# A minibinder against a mycobacterial DUF732 protein

An asparagine stood out on this site, a polar side chain beside a helical stretch rich in alanine. The target was a DUF732 domain-containing protein from the Mycobacterium ulcerans group, and the binder a 79-residue helical miniprotein. All structures and binding outcomes here were computed, not measured.

Target: MPTHDAFLVALGKAGITYPDAARAIAAAKWICQQVNNGTQTVDVVKQVQSSNSGLQEDGAAKFTAIAANAYCPAILSGHGANPPG

Starting binder: LSREDRILKILIKGMMISMAAQQGVDVSELEVSEAMYDRMLARVKRRLKKDKNSNRVLYKVRKSVFDRLLAKYRARKAQ

The two are predicted to dock like this:
Amino acid sequence: MPTHDAFLVALGKAGITYPDAARAIAAAKWICQQVNNGTQTVDVVKQVQSSNSGLQEDGAAKFTAIAANAYCPAILSGHGANPPG
Amino acid sequence: LSREDRILKILIKGMMISMAAQQGVDVSELEVSEAMYDRMLARVKRRLKKDKNSNRVLYKVRKSVFDRLLAKYRARKAQ
């Protein structure tokens, strides 16, 4: 599946709603930037929740995980260029 | 569970959903038990004592479990 389709499907499976696909994708790329900058993933979740007052903590955590898995394969691999499977 | 532990556990669940979606599989078909999620959380916490890159730790722990569960699922379907 294309990355955007898999990302949006995963959000649907997790029960996460979004205003539109473009905004959801932009937020996911922002999350990837935070992870790339070295921000701990738990702290990224807190930032996502605080920036979206209608989003509960569990929703923010699921969104962050799905976004990072879809858009941050290099950072998820860590050192030595271990690509995601 | 502490707040951070709850967040970590939910992060693991979200990553499993995402990986299943990439394979065209519903995560429910893998039948991941709550006990399995608890074991993954414990492994993440233990590894975070050695590797402070939480994203890498989460990736490695959930990837290894996901790959085993997917292989089991595919073996059942091949019969």

That asparagine, the target's Asn69, lay along the binder's first helix. Every swap was made in the binder, and each design was compared with the incumbent, the best so far.

## The polar edges

Per the model, isoleucine 10 to asparagine with serine 54 to glutamine probably boosted affinity. Asn10 gave up contact with the target's Ala61 but hydrogen-bonded to its Asp58, which also gained a salt bridge from binder Arg6. Gln54, in the third helix, kept hydrogen bonds to the target's Gln40 and Thr41 backbone and extended to its Val42 backbone. Either swap may have helped, and both were carried forward.

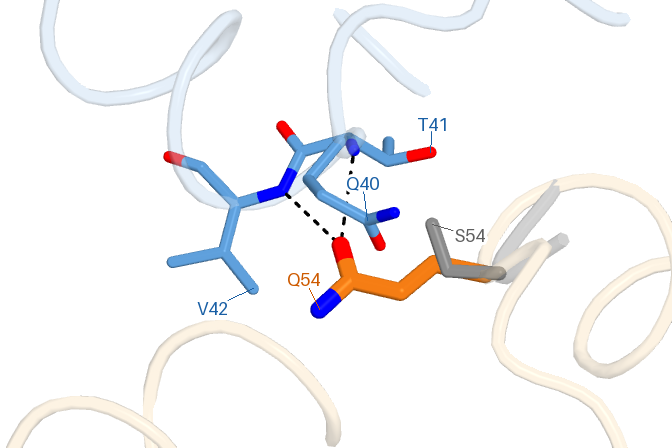
Serine 54 to glutamine near target Gln40, Thr41 and Val42, with the old side chain gray, the new one orange and the target blue. Here and below, any dashes link polar atoms that lie close in one sampled model; the discussion ignores those that don't recur across predictions.

Methionine 15 to serine with glutamine 54 to lysine brought no predicted change in binding. Ser15 only grazed the target's Ala65, and Lys54 lost the hydrogen bonds to its Thr41 and Val42 backbone. Those contacts seemed dispensable, unless a new bond from binder Gln22 to target Asn69 compensated. The incumbent stayed.

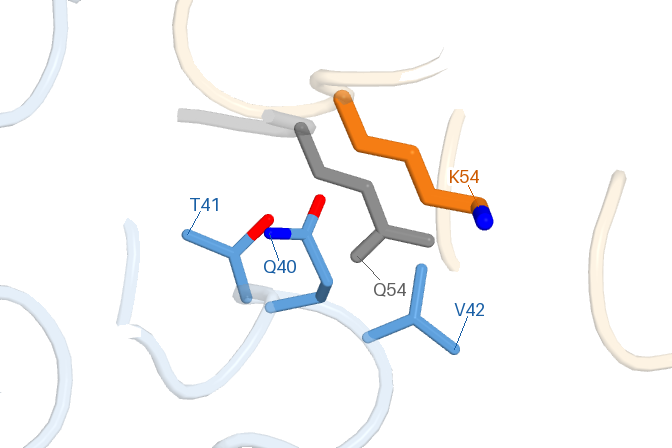
Glutamine 54 to lysine, with target Gln40, Thr41 and Val42.

## Along the first helix

Predicted affinity after isoleucine 7 to asparagine and glutamine 22 to glutamate stood below the incumbent's. Ile7 had rested against the target's Val42, Val45, Lys46 and Glu57, whereas Asn7 held only Glu57. Glu22 still hydrogen-bonded to target Asn69, though no longer through that residue's backbone. Lost hydrophobic packing was the likelier cost, but neither swap was tested alone.

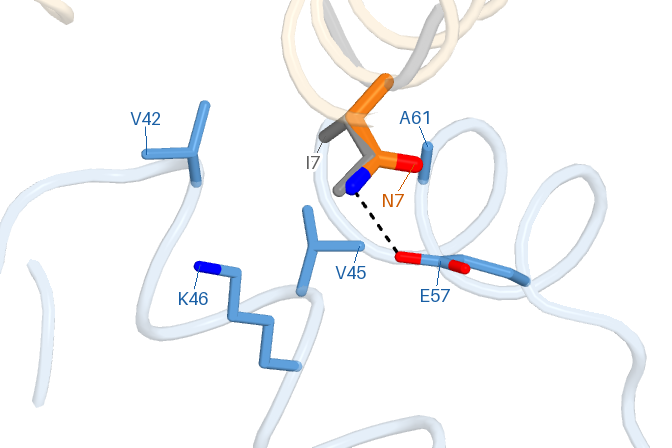
Isoleucine 7 to asparagine, with target Val42, Val45, Lys46, Glu57 and Ala61.

According to the prediction, the design with methionine 19 to glutamate and glutamine 22 to lysine bound better than the incumbent. Met19 had hardly reached the target's Asn69, but Glu19 hydrogen-bonded to it. Lys22 kept the bond to its backbone and also lay against it. Fuller engagement of this amide plausibly explained the gain, and this design became the incumbent.

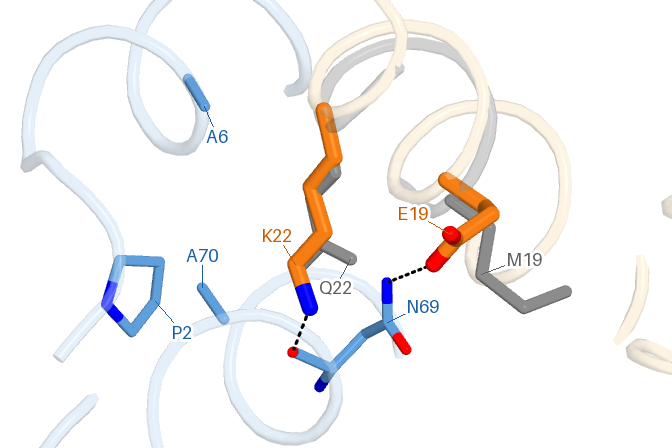
Glutamine 22 to lysine and methionine 19 to glutamate, with target Pro2, Ala6, Asn69 and Ala70.

## The third helix and the rim

Glutamate 4 to lysine with arginine 62 to tyrosine was probably neutral in the model. At the binder's N-terminal end, Lys4 traded a salt bridge with target Lys46 for contact with Val42. In the third helix, Tyr62 hydrogen-bonded to target Asn69, which the arginine had only brushed. The changes may have cancelled or simply mattered little, and neither was kept.

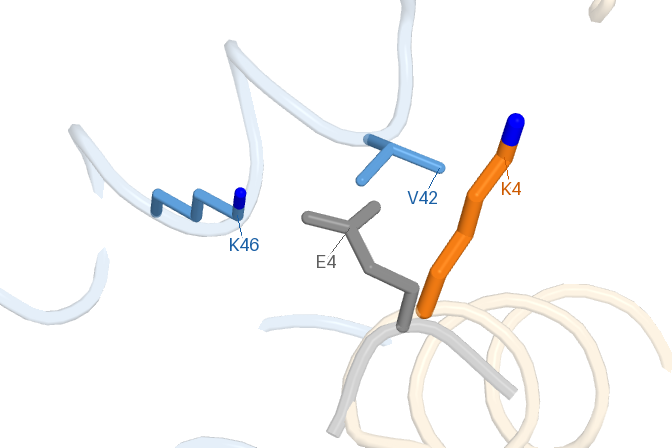
Glutamate 4 to lysine, with target Val42 and Lys46.

For this binder, asparagine 55 to glycine with arginine 62 to tyrosine was predicted to be binding-neutral. Gly55 lost the packing against the target's Val35 and Ile75, while Tyr62 again bonded to its Asn69 and binder Met15 reached its Leu76. The side chain at 55 appeared expendable, and the incumbent stood.

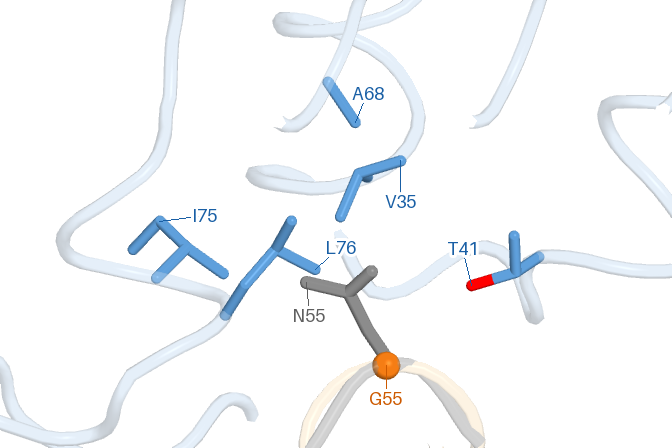
Asparagine 55 to glycine, with target Val35, Thr41, Ala68, Ile75 and Leu76.

## The hydrophobic centre and its flanks

Per the model, leucine 11 to methionine with lysine 52 to isoleucine probably lowered affinity. Leu11 had nestled among the target's Thr41, Val45, Ala61, Thr64 and Ala65, and methionine no longer touched Val45. Ile52, in a loop, preserved the backbone hydrogen bond to target Gln40. That pointed tentatively to position 11, where branched leucine may have fitted more snugly.

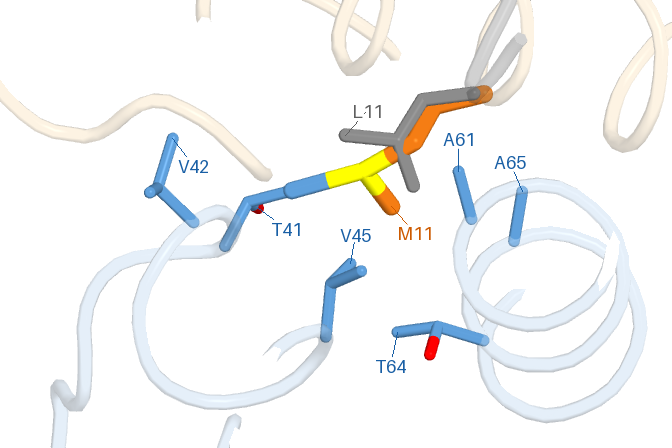
Leucine 11 to methionine, with target Thr41, Val42, Val45, Ala61, Thr64 and Ala65.

Alanine 21 to leucine with asparagine 55 to phenylalanine gave no computed change in binding. Leu21 added the target's Ala6 to existing contacts with Val9 and Ala10, and Phe55 spread across its Val35, Thr41, Val44, Thr64 and Leu76. Binder Ile7 and Leu8 meanwhile lost some packing, perhaps offsetting the extra surface. Neither swap was retained.

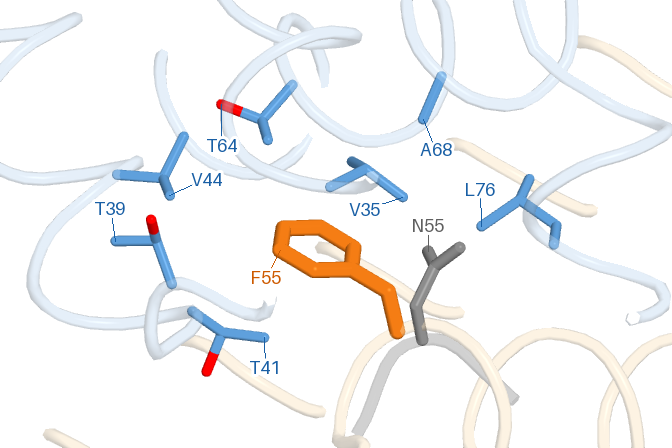
Asparagine 55 to phenylalanine, with target Val35, Thr39, Thr41, Val44, Thr64, Ala68 and Leu76.

Predicted affinity after methionine 15 to leucine and arginine 47 to alanine stood level with the incumbent's, which remained. Leu15 kept the target's Ala65 and added Asn69. Position 47, in the second helix, had no lasting target contact either way. Position 15 looked permissive, having also accepted serine.

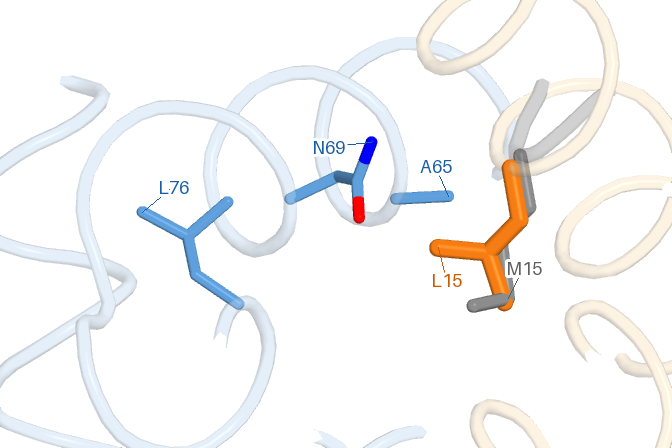
Methionine 15 to leucine, with target Ala65, Asn69 and Leu76.

According to the prediction, the design with glycine 14 to glutamate and arginine 56 to leucine bound far worse. Gly14 had sat just clear of the target's Lys62, Ala65 and Ile66. Glutamate pressed against Lys62 and Ala65, and binder Arg6 and Asn10 lost their bonds to target Asp58. Since Arg56 had only skimmed target Gly78, crowding at 14 seemed the likelier cause.

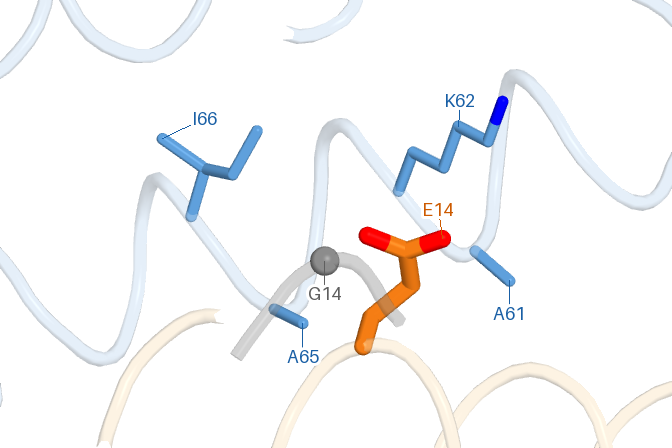
Glycine 14 to glutamate, with target Ala61, Lys62, Ala65 and Ile66.

## The target's first helix and the adjoining face

Isoleucine 17 to leucine with arginine 62 to tyrosine was probably a neutral change, by the model's account. Leu17 kept the target's Ala14 and exchanged Ala10 for Lys13, a small shift for a similar side chain. Tyr62's bond to target Asn69 again brought no evident gain, and the incumbent held.

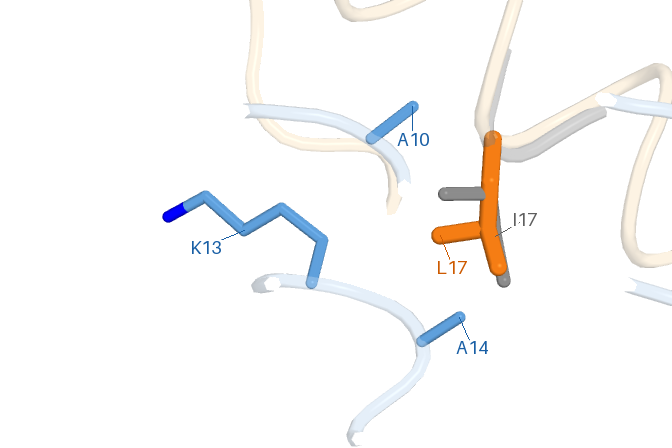
Isoleucine 17 to leucine, with target Ala10, Lys13 and Ala14.

Leucine 11 to phenylalanine with glycine 14 to aspartate was predicted to hinder binding severely. Phe11 lost the target's Val45 and Ala61, while Asp14 pressed on its Lys62 and Ile66. Even a new salt bridge to that lysine did not rescue the design. Both swaps probably added bulk where there was little room, though their shares could not be separated.

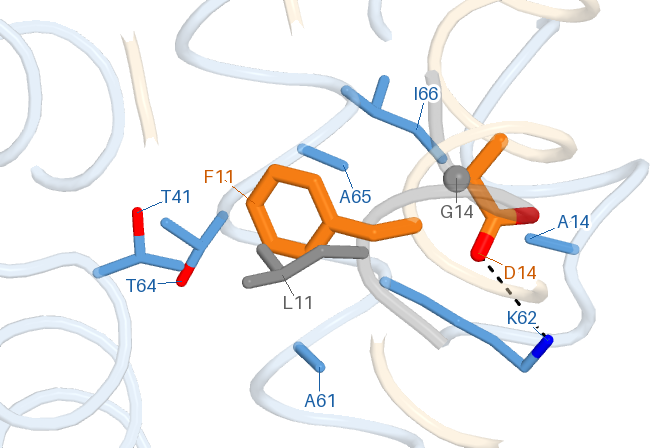
Leucine 11 to phenylalanine and glycine 14 to aspartate, with target Ala14, Thr41, Ala61, Lys62, Thr64, Ala65 and Ile66.

Per the model, asparagine 10 to arginine with alanine 21 to phenylalanine probably cut affinity sharply. Arg10 formed a salt bridge with target Asp58 in place of binder Arg6, but lost target Lys62. Phe21 reached the target's Ala6 and Lys13 and left Ala10, as did binder Ile17. Leucine had been tolerated at 21, so the ring may have been too large, or the arginine may have been responsible.

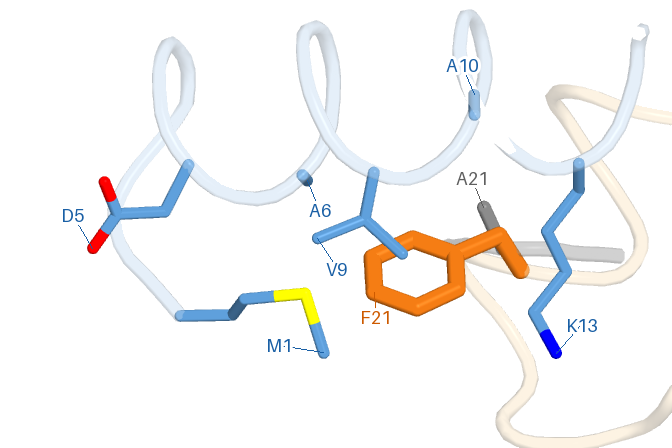
Alanine 21 to phenylalanine, with target Met1, Asp5, Ala6, Val9, Ala10 and Lys13.

Isoleucine 17 to leucine with glutamate 19 to glutamine made no predicted difference, and was not adopted. Leu17 shifted as before, and Gln19 preserved the hydrogen bond to target Asn69. This suggested that position 19 did not need a charge to serve that amide.

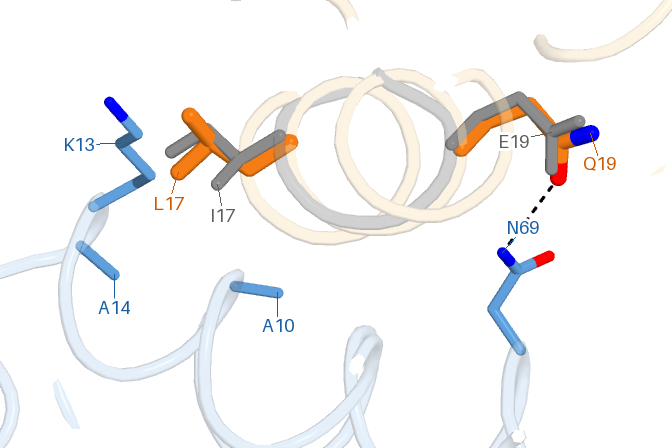
Isoleucine 17 to leucine and glutamate 19 to glutamine, with target Ala10, Lys13, Ala14 and Asn69.

## Around the target's Leu76

Computed affinity after arginine 3 to glutamine and asparagine 55 to phenylalanine matched the incumbent's, which stayed. Gln3 replaced a salt bridge to target Glu57 with a hydrogen bond and removed a positive charge beside target Lys46. Phe55 lay against the target's Val35, Ala68 and Leu76. Binder Arg6 and Asn10 lost their bonds to target Asp58 here too, so that loss alone was unlikely to explain the earlier large drops.

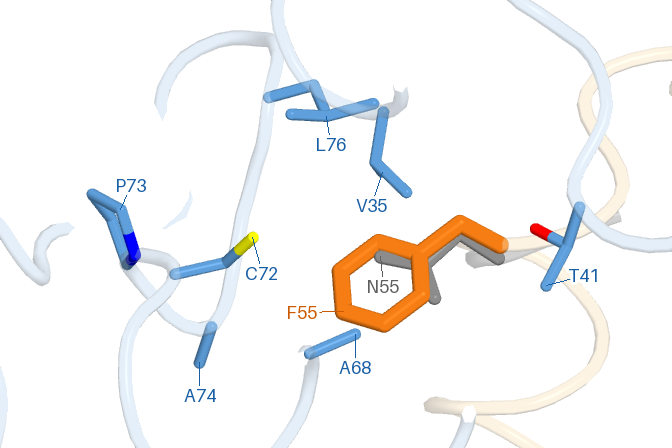
Asparagine 55 to phenylalanine, with target Val35, Thr41, Ala68, Cys72, Pro73, Ala74 and Leu76.

According to the prediction, the design with lysine 52 to arginine and tyrosine 59 to phenylalanine bound no differently from the incumbent. Arg52 retained the backbone bond to target Gln40, and Phe59 kept target Leu76 while losing Ser77. The tyrosine hydroxyl apparently contributed little, and neither swap was kept.

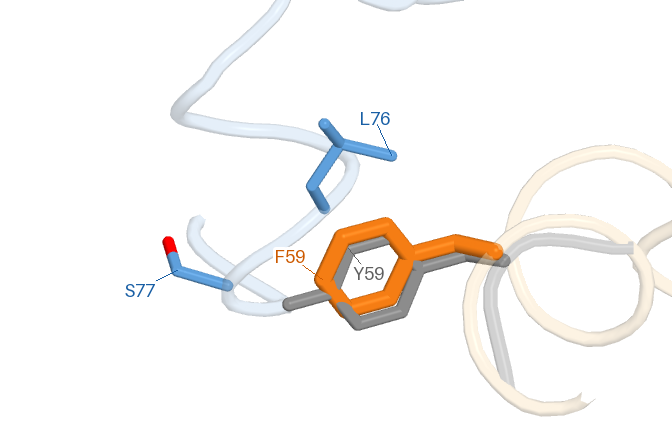
Tyrosine 59 to phenylalanine, with target Leu76 and Ser77.

## What the target wanted

The best design carried Asn10, Glu19, Lys22 and Gln54. It had a confidently modelled interface and was predicted to bind far better than the starting binder.

Final binder: LSREDRILKNLIKGMMISEAAKQGVDVSELEVSEAMYDRMLARVKRRLKKDKNQNRVLYKVRKSVFDRLLAKYRARKAQ

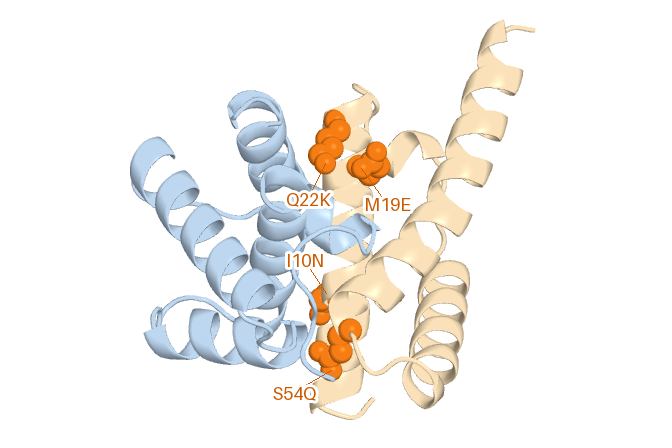
The whole final complex, with the target pale blue, the binder pale orange and side chains that differ from the start as orange spheres.

Because the swaps came in pairs, each preference is an inference. The predictions favored a binder whose first helix carried branched hydrophobic residues, Ile7 and Leu11, against the target's Val42, Val45 and Ala61, with glycine at 14 for close approach. Around this they favored hydrogen-bonding side chains: Asn10 toward target Asp58, Gln54 near target Gln40, and Lys22 with glutamate or glutamine at 19 around target Asn69.

Binder positions 15, 55 and 62 tolerated varied side chains without predicted gain. The predictions argued against a polar residue at 7, methionine or phenylalanine at 11, acidic side chains at 14, and the pairing of Arg10 with Phe21.